# Mutating an antibody Fv against a Burkholderiales PIN domain protein

## The starting design

The target is a PIN domain-containing protein from Burkholderiales, and the binder is an antibody Fv. All structures and outcomes here are model predictions, untested by experiment.

Target sequence: MTSPLLRPALCVLDTQVLLDWALFDDPRVRPWAEAIQRGSVRWIYCAAMQVEALRVVHYPALARRFDPQASADKLADCFARWGQCCATPPTQHCLVCADPDDQMFLDLALAQHAANLLSRDRAVLQLARRARPLGLHIGPPESASAPG

Starting design: VH: DVQLQESGPSLVKPSQTLSLTCSVTGDGVTLKGWSWIRKFPGNRLEYMGFVEEDGDAYYNPSLKSRISITRDTSKNQYYLDLNSVTTEDTATYYCANISLFYWGQGTLVTVSA VL: DIVLTQSPATLSVTPGNSVSLSCRASQSILAAVHWYQQKSHESPRLLIKYASTLESGIPSRFSGSGSGTDFTLSINSVETEDFGMYFCQQSLGLPFTFGGGTKLEIK

Folding the sequences together gives this model.
Amino acid sequence: MTSPLLRPALCVLDTQVLLDWALFDDPRVRPWAEAIQRGSVRWIYCAAMQVEALRVVHYPALARRFDPQASADKLADCFARWGQCCATPPTQHCLVCADPDDQMFLDLALAQHAANLLSRDRAVLQLARRARPLGLHIGPPESASAPG
Amino acid sequence: DVQLQESGPSLVKPSQTLSLTCSVTGDGVTLKGWSWIRKFPGNRLEYMGFVEEDGDAYYNPSLKSRISITRDTSKNQYYLDLNSVTTEDTATYYCANISLFYWGQGTLVTVSA
Amino acid sequence: DIVLTQSPATLSVTPGNSVSLSCRASQSILAAVHWYQQKSHESPRLLIKYASTLESGIPSRFSGSGSGTDFTLSINSVETEDFGMYFCQQSLGLPFTFGGGTKLEIK
Repeated sequence: MTSPLLRPALCVLDTQVLLDWALFDDPRVRPWAEAIQRGSVRWIYCAAMQVEALRVVHYPALARRFDPQASADKLADCFARWGQCCATPPTQHCLVCADPDDQMFLDLALAQHAANLLSRDRAVLQLARRARPLGLHIGPPESASAPG
Repeated sequence: DVQLQESGPSLVKPSQTLSLTCSVTGDGVTLKGWSWIRKFPGNRLEYMGFVEEDGDAYYNPSLKSRISITRDTSKNQYYLDLNSVTTEDTATYYCANISLFYWGQGTLVTVSA
Repeated sequence: DIVLTQSPATLSVTPGNSVSLSCRASQSILAAVHWYQQKSHESPRLLIKYASTLESGIPSRFSGSGSGTDFTLSINSVETEDFGMYFCQQSLGLPFTFGGGTKLEIK
């Protein structure tokens, strides 16, 4: 039973984890997808993350496997139904990602006090130890239990 | 910080292949993909394409029969080949990361007989 | 291709005054517009990403706004180092495309 006084923790998904959910139907992401869909955790994003997801489905690797427009439609529906759009966060200097294109995921997670940043990206995962004192758990979906 | 530097010939004859190299340096930087952009006389910018770290490439359809973008991850270098050039390919050529947030200084390539 | 139309082509301004530069997309690009400054013999310098996010190290007199098809770069109290070319660029659709530029010059 959920407490009526508790609000769901927040999570951030990097682009690959979102694609694993929305396009690949990856069973490793399914517990988190179900938790998001039932409201046990709240998935947050900002405009730049939405743009990146909608753009990368047109890239060669994905366009060979999935029709780009159909993929964009699935992602747009996923954002609209299950995501919460947040304002663009300021840069968070306490965790600096070696891949500057991934900095936005860290920035949002820290600015919004998210409990989890789900990622498979090596540059993001390298920050997991430094993120723990800040209250942020960074890891792939299968490395953490999705909230109840 | 990421540093990008274009290198190659400044003069190429019509019908030849224009070949450029982008050398990338920077401590602690993980590269996911790199773009080529050119600026024509008269300030028009054209996106040429990119290569991802796994070697997959995208090419602007306006160039797709003539262009090749490749990489050598062991050297941290990225390459542009543009075949069958004409004087209309005279431009300043830039490499950049895939998001276009970090640019090289540019190299002017003139195509003339 | 997504066409970006910048206006005006040239903008003359006395230092200390404020200006706005326009970029219009031929179809919705959400917030996927970025603004660059380019001075003579230099590479483009990123000012604003994703319509409104100021790049680190860029003076706060620069700001961006808009979404969808209409975007604005604003410079509050123009300084002499601000003169040069300004380009918008979209990153939603491939190929990425640039506007034709606005030249900001001293009045």

Numbering runs sequentially along each chain, and binder residues are marked VH or VL.

VH Lys32 forms salt bridges with target Asp99, Asp102 and Asp121. VH Phe50, Tyr58 and Ile98 gather around target Tyr59 and Pro60, while VH Asp56 pairs with target Arg64. The VL loops lie along the target's helical surface, from Ala48 and Val51 to Arg55 and His58.

Each round mutates the current lead, meaning the best design so far, and is judged against it.

## Round 1: VL Ala31Lys

Could VL Ala31Lys strengthen binding to the target?

Prediction: No, binding likely stays level.

This CDR-L1 alanine only grazes target Ala47. The longer lysine rests against it, but the added contact brings no evident benefit, and the starting design remains the lead.

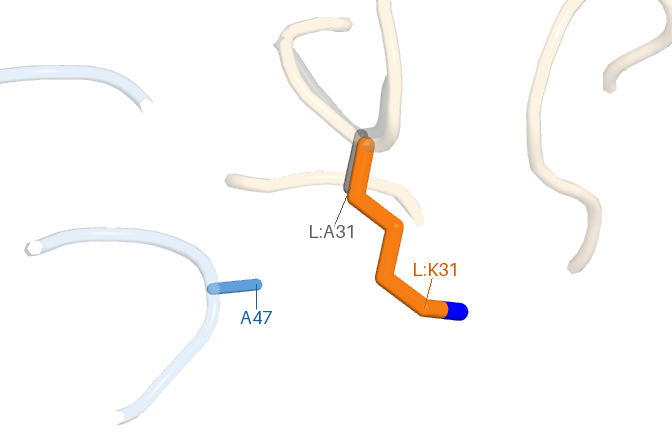
VL Ala31Lys beside target Ala47, with the old side chain gray, the new one orange and target residues blue. In every panel, a dashed line is a polar contact in that particular model; the text follows the consensus of the predictions, so the two can differ.

## Round 2: VH Phe101Lys + VL Leu30Ile + VL Ser91Gly + VL Leu94Tyr

Can this combination be regarded as beneficial for engaging the target?

Prediction: No, it is detrimental.

In CDR-H3, VH Lys101 loses the phenylalanine's faint contact with target Asp101, despite their opposite charges. VL Ile30 keeps target Val51 and adds Gln50, and VL Gly91 preserves the backbone hydrogen bond to target Arg55. VL Tyr94 contacts target Arg55 and Tyr59, where leucine contacted His58 and Tyr59. No single mutation can be blamed, and none is kept.

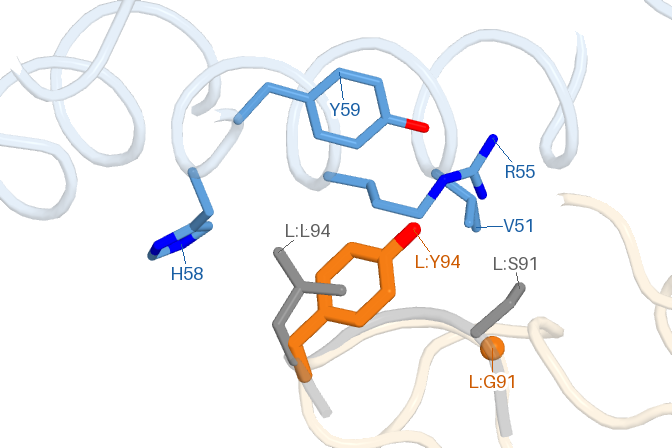
VL Leu94Tyr and VL Ser91Gly with target Val51, Arg55, His58 and Tyr59.

## Round 3: VH Lys32Trp

Is this binder improved by VH Lys32Trp?

Prediction: It appears not; binding worsens sharply.

The CDR-H1 lysine offers a positive charge to target Asp99, Asp102 and Asp121. Tryptophan is bulky and neutral, so it cannot replace those salt bridges. The variant has no reliable modelled placement on the target, and lysine stays.

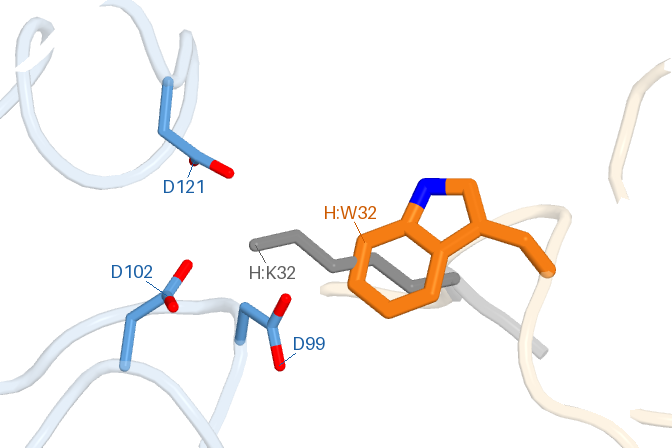
VH Lys32Trp, overlaid on the earlier pose, near target Asp99, Asp102 and Asp121.

## Round 4: VL Ala32Val

How does VL Ala32Val affect binding?

Prediction: Severely impaired binding.

This CDR-L1 alanine sits against target Val51. Valine might seem a natural hydrophobic partner, yet the complex can no longer be modelled with confidence. The space is probably too tight for a branched side chain, and the mutation is dropped.

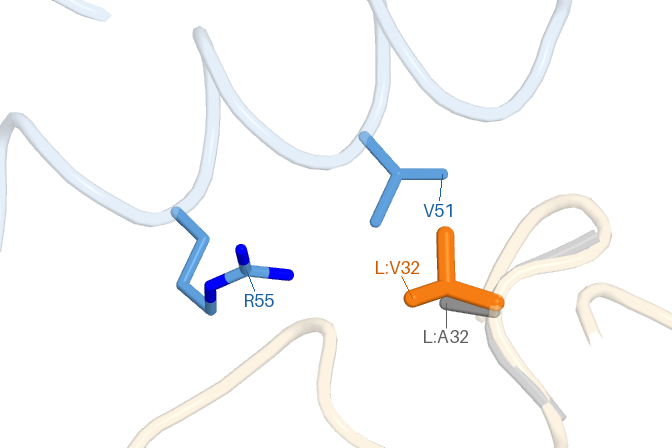
VL Ala32Val, overlaid on the earlier pose, near target Val51 and Arg55.

## Round 5: VH Phe50Ile

Does VH Phe50Ile represent an improvement in binding?

Prediction: No, a large regression.

The CDR-H2 phenylalanine lies against target Tyr59 and Pro60, whose rings suit an aromatic neighbour. With isoleucine, no dependable pose emerges, suggesting that hydrophobicity cannot stand in for the broad, flat ring. Phenylalanine is retained.

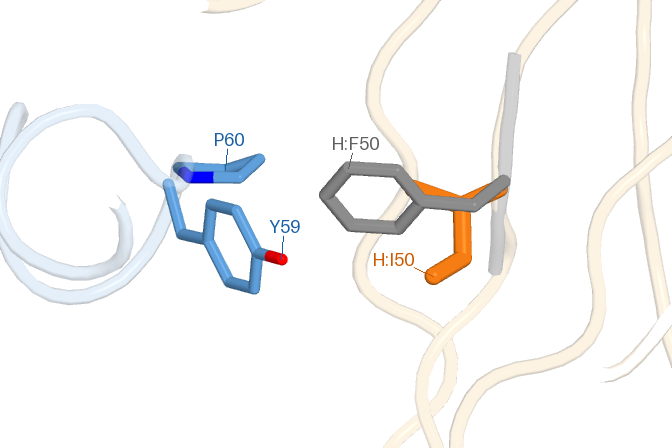
VH Phe50Ile, overlaid on the earlier pose, near target Tyr59 and Pro60.

## Round 6: VL Leu94Ser

Is VL Leu94Ser affinity-enhancing, affinity-reducing or neutral?

Prediction: Strongly affinity-reducing.

The CDR-L3 leucine covers target His58 and Tyr59, which the small, polar serine hardly reaches. Losing that nonpolar cover is the likely cost, and a new contact between VL Leu92 and target Val51 does not compensate. The lead is unchanged.

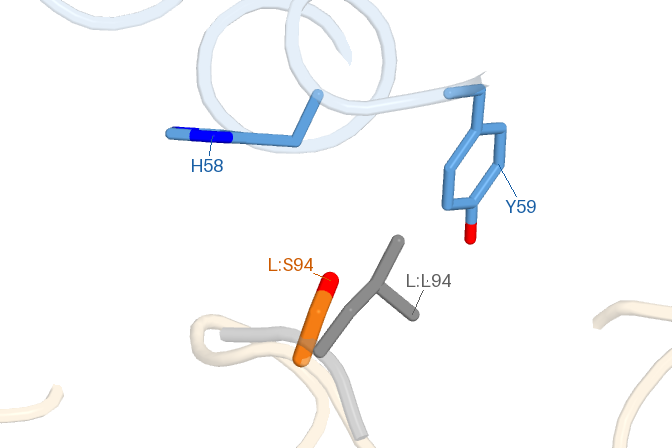
VL Leu94Ser beside target His58 and Tyr59.

## Round 7: VH Lys32Gly

Could VH Lys32Gly boost binding to the target?

Prediction: No, it likely reduces binding greatly.

Glycine leaves no side chain to meet the target's aspartates, and the binder's placement becomes uncertain. Since both a large and a tiny neutral residue fare badly, the missing salt bridges explain more than crowding does. Lysine stays.

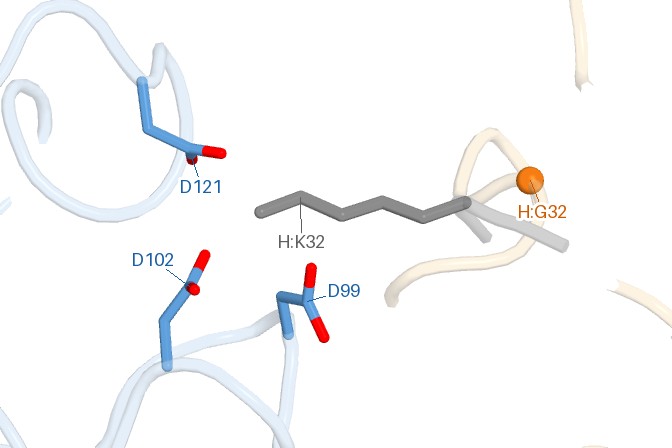
VH Lys32Gly, overlaid on the earlier pose, near target Asp99, Asp102 and Asp121.

## Round 8: VH Phe101Tyr

Can VH Phe101Tyr be considered beneficial for target engagement?

Prediction: Yes, it is beneficial.

Phenylalanine only brushes target Asp101. Tyrosine, with its added hydroxyl, hydrogen-bonds to that residue and settles against target Pro100. Elsewhere, VH Glu52 meets target Tyr59, and VL Tyr50 and Ser91 gain hydrogen bonds to target Arg55. Some contacts go, including the backbone hydrogen bond from VH Thr30 to target Ala98.

The gain may therefore reflect a wider resettling as well as the local bond. This variant becomes the current lead.

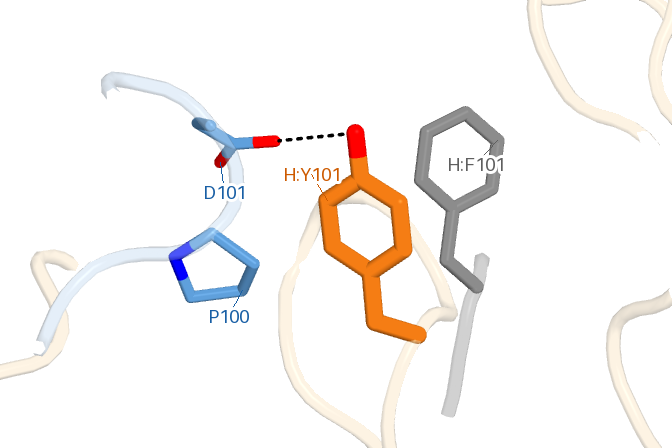
VH Phe101Tyr with target Pro100 and Asp101.

## Round 9: VH Lys32Arg + VH Tyr102Leu + VL Tyr50Pro + VL Thr53Arg

Is the binder improved by this set of mutations?

Prediction: It appears not; binding is much worse.

VH Arg32 keeps the positive charge but changes its shape. VH Leu102 removes a ring that lay on target Pro100, and VL Pro50 replaces a tyrosine touching target Ala48, Val51 and Arg55. VL Arg53 puts a long, charged side chain where threonine skimmed target Thr88.

Without a trustworthy pose, the new contacts are unknown, and the loss cannot be assigned to one mutation. The set is discarded.

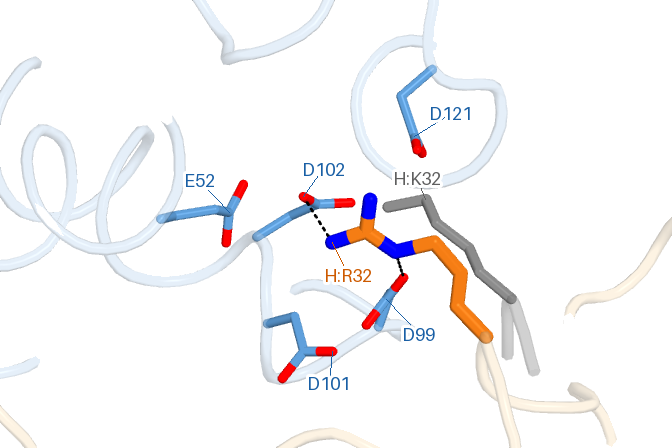
VH Lys32Arg with target Glu52, Asp99, Asp101, Asp102 and Asp121.

## Round 10: VL Ala32Gly

What is the binding outcome of VL Ala32Gly?

Prediction: Improved binding.

Removing the methyl group leaves only a light touch on target Val51. VL Leu30 now reaches target Gln50, although VL Ser91 loses a hydrogen bond to target Arg55. Read alongside the valine result, this suggests that the loop fits the helix better with less bulk here. Glycine is carried forward.

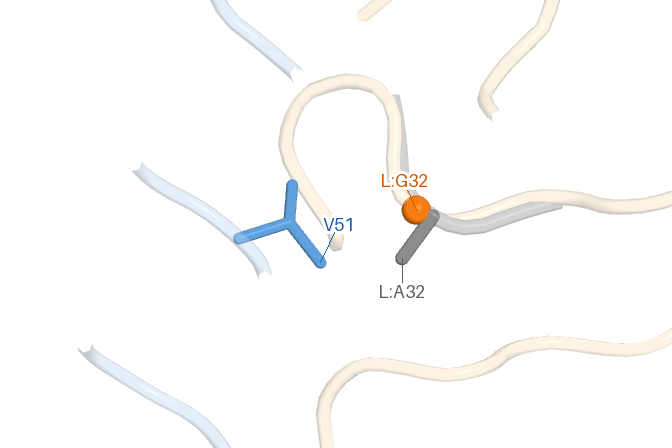
VL Ala32Gly next to target Val51.

## Round 11: VH Val29Ile + VH Asp54Ser + VL Ile29Val + VL Glu55Val

Does this variant represent an improvement in binding?

Prediction: Yes, an improvement.

Before and after, VH 29 and VL 55 make no stable target contact, VH 54 grazes target Ala61, and VL 29 grazes target Val51. The differences appear elsewhere. Framework residue VL Lys49 hydrogen-bonds to the backbone of target Pro100, VL Ser91 regains its bond to target Arg55, and VH Tyr101 lets go of target Asp101.

Subtle loop shifts could contribute, as could removing negative charge from a binder facing an acidic patch, but no mutation is isolated. All four enter the current lead.

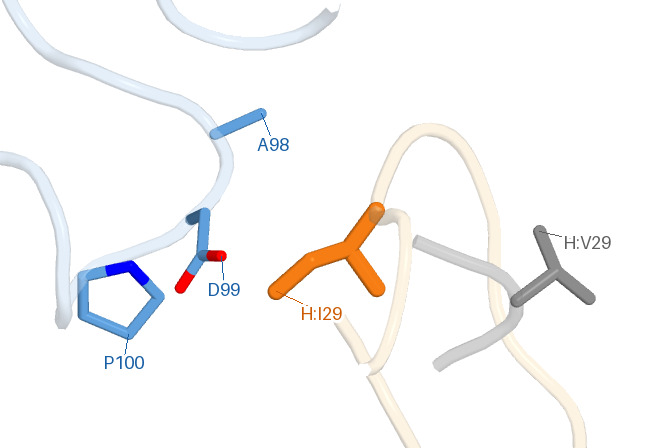
VH Val29Ile near target Ala98, Asp99 and Pro100, with the old binder overlaid on the new pose.

## Round 12: VL Tyr50Pro

Should VL Tyr50Pro be classed as affinity-enhancing, affinity-reducing or neutral?

Prediction: Neutral.

The CDR-L2 tyrosine contacts target Ala48 and Val51 and hydrogen-bonds to Arg55. Proline retains just a faint contact with Ala48, and VL Leu30 also leaves target Val51. The contacts do not explain why these losses are tolerated. The lead keeps tyrosine.

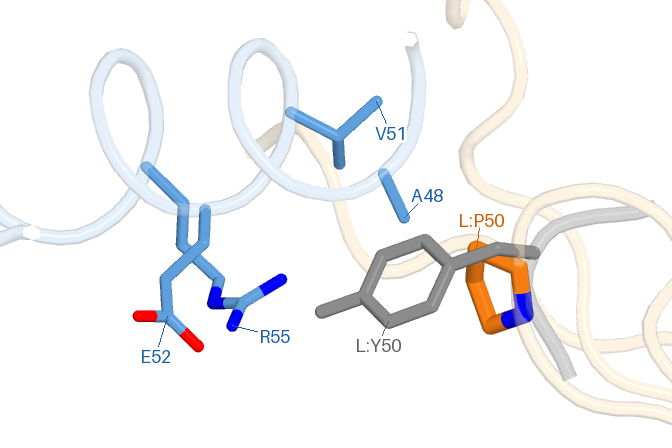
VL Tyr50Pro with target Ala48, Val51, Glu52 and Arg55.

## Round 13: VL Ala31Glu

Could VL Ala31Glu increase binding to the target?

Prediction: No, binding likely holds steady.

Alanine lightly touches target Ala47 and Val51, while glutamate leans on Ala47, as lysine did. Neither charge makes a difference, so this position probably lies at a permissive edge of the interface. Alanine stays.

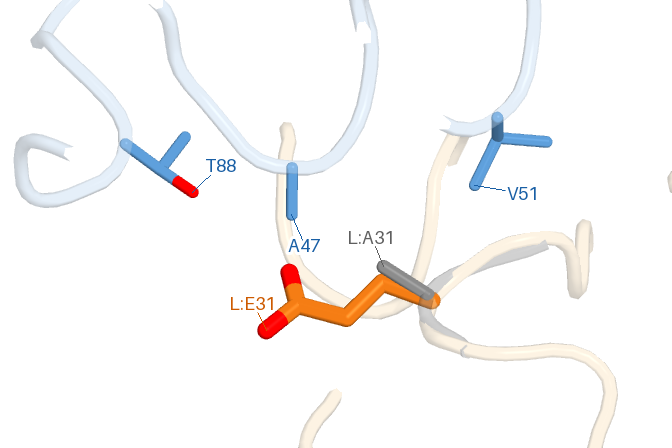
VL Ala31Glu with target Ala47, Val51 and Thr88.

## Round 14: VL Gly32Ile

Can VL Gly32Ile be regarded as beneficial for engaging the target?

Prediction: No, it is highly detrimental.

Isoleucine restores close contact with target Val51, and VH Tyr102 gains a hydrogen bond to the backbone of target Ala98. However, VL Ser91 loses its backbone bond to target Arg55, VH Glu52 leaves target Tyr59, and VH Asp56 leaves target Pro60. The added bulk seems to wedge the binder out of position, so glycine remains.

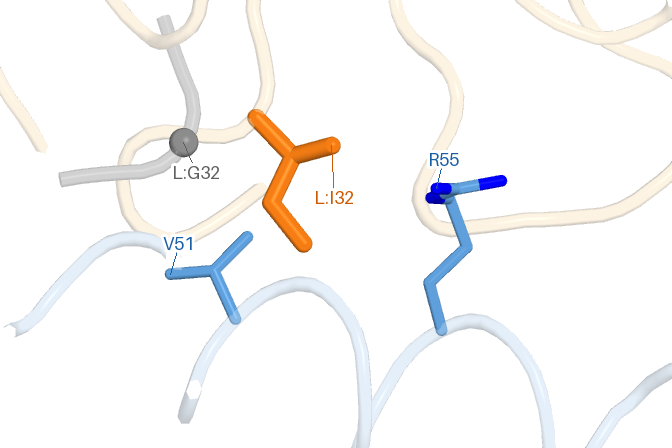
VL Gly32Ile near target Val51 and Arg55.

## Round 15: VH Ile98Leu

Is this binder improved by VH Ile98Leu?

Prediction: It appears not; binding is essentially unchanged.

Both residues press against target Tyr59 from CDR-H3. They share size and hydrophobicity, and the branch point seems to matter little. The lead keeps isoleucine.

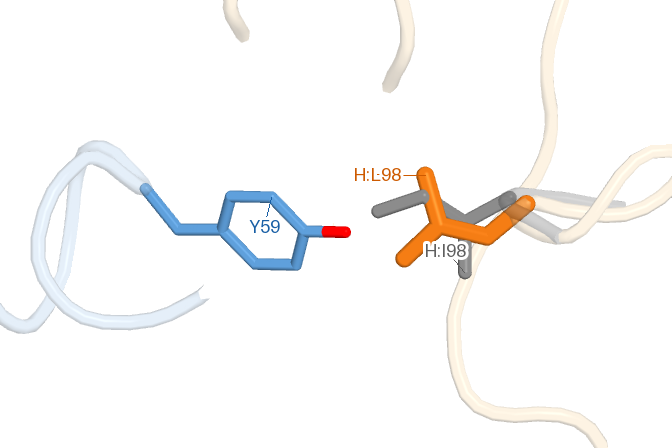
VH Ile98Leu against target Tyr59.

## Round 16: VH Ile98Tyr

What does VH Ile98Tyr do to binding?

Prediction: Impaired binding.

Tyrosine still contacts target Tyr59, but VH Glu52 no longer does. The larger ring may disturb a site that accommodates isoleucine and leucine equally well. It is not adopted.

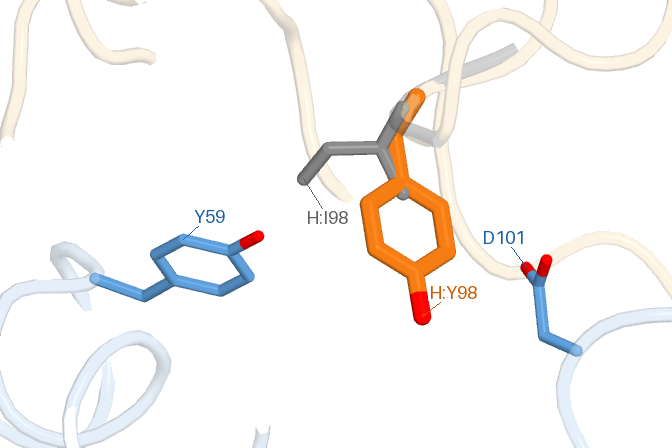
VH Ile98Tyr with target Tyr59 and Asp101.

## Round 17: VL Leu94Ile

Does VL Leu94Ile represent an improvement in binding?

Prediction: No; binding is neither better nor worse.

Isoleucine covers target His58 and Tyr59 much as leucine does. Set against serine, this suggests that nonpolar bulk matters more than exact shape. The lead is unchanged.

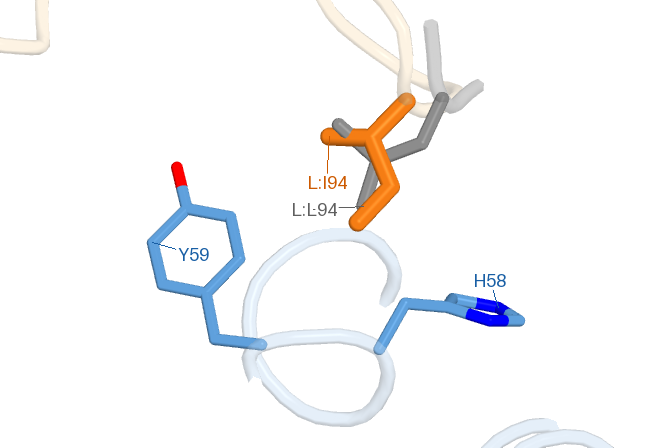
VL Leu94Ile beside target His58 and Tyr59.

## The final design

The best design is the lead from round 11, carrying VH Val29Ile + VH Asp54Ser + VH Phe101Tyr + VL Ile29Val + VL Ala32Gly + VL Glu55Val. It is predicted to bind far better than the start, with a confidently modelled interface.

Final design: VH: DVQLQESGPSLVKPSQTLSLTCSVTGDGITLKGWSWIRKFPGNRLEYMGFVEESGDAYYNPSLKSRISITRDTSKNQYYLDLNSVTTEDTATYYCANISLYYWGQGTLVTVSA VL: DIVLTQSPATLSVTPGNSVSLSCRASQSVLAGVHWYQQKSHESPRLLIKYASTLVSGIPSRFSGSGSGTDFTLSINSVETEDFGMYFCQQSLGLPFTFGGGTKLEIK

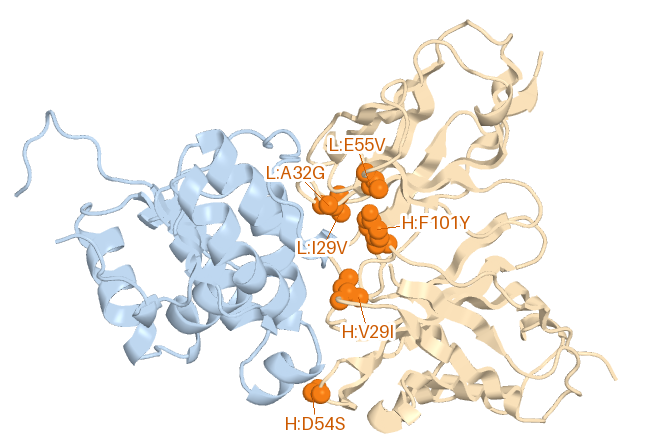
The final complex, with the target pale blue, the binder pale orange and side chains that differ from the start as orange spheres.

## What this target wants from a binder

The predictions favor lysine at VH 32, facing target Asp99, Asp102 and Asp121. Arginine appears only in a combination, so its own effect is unresolved.

Around target His58, Tyr59 and Pro60, they favor an aromatic ring at VH 50 and leucine or isoleucine at VH 98 and VL 94. Beside target Pro100, tyrosine is preferred to phenylalanine at VH 101. Next to target Val51, VL 32 does best as glycine, whereas VL 31 tolerates either charge and VL 50 even accepts proline.

The final model also has VH Asp56 paired with target Arg64, VH Ser99 bonded to target Asp101, and VL Ser91 and Phe96 on target Arg55, though none of these binder residues is varied alone.

The predictions argue against neutral residues at VH 32, branched side chains at VL 32, isoleucine at VH 50, tyrosine at VH 98 and a small polar residue at VL 94.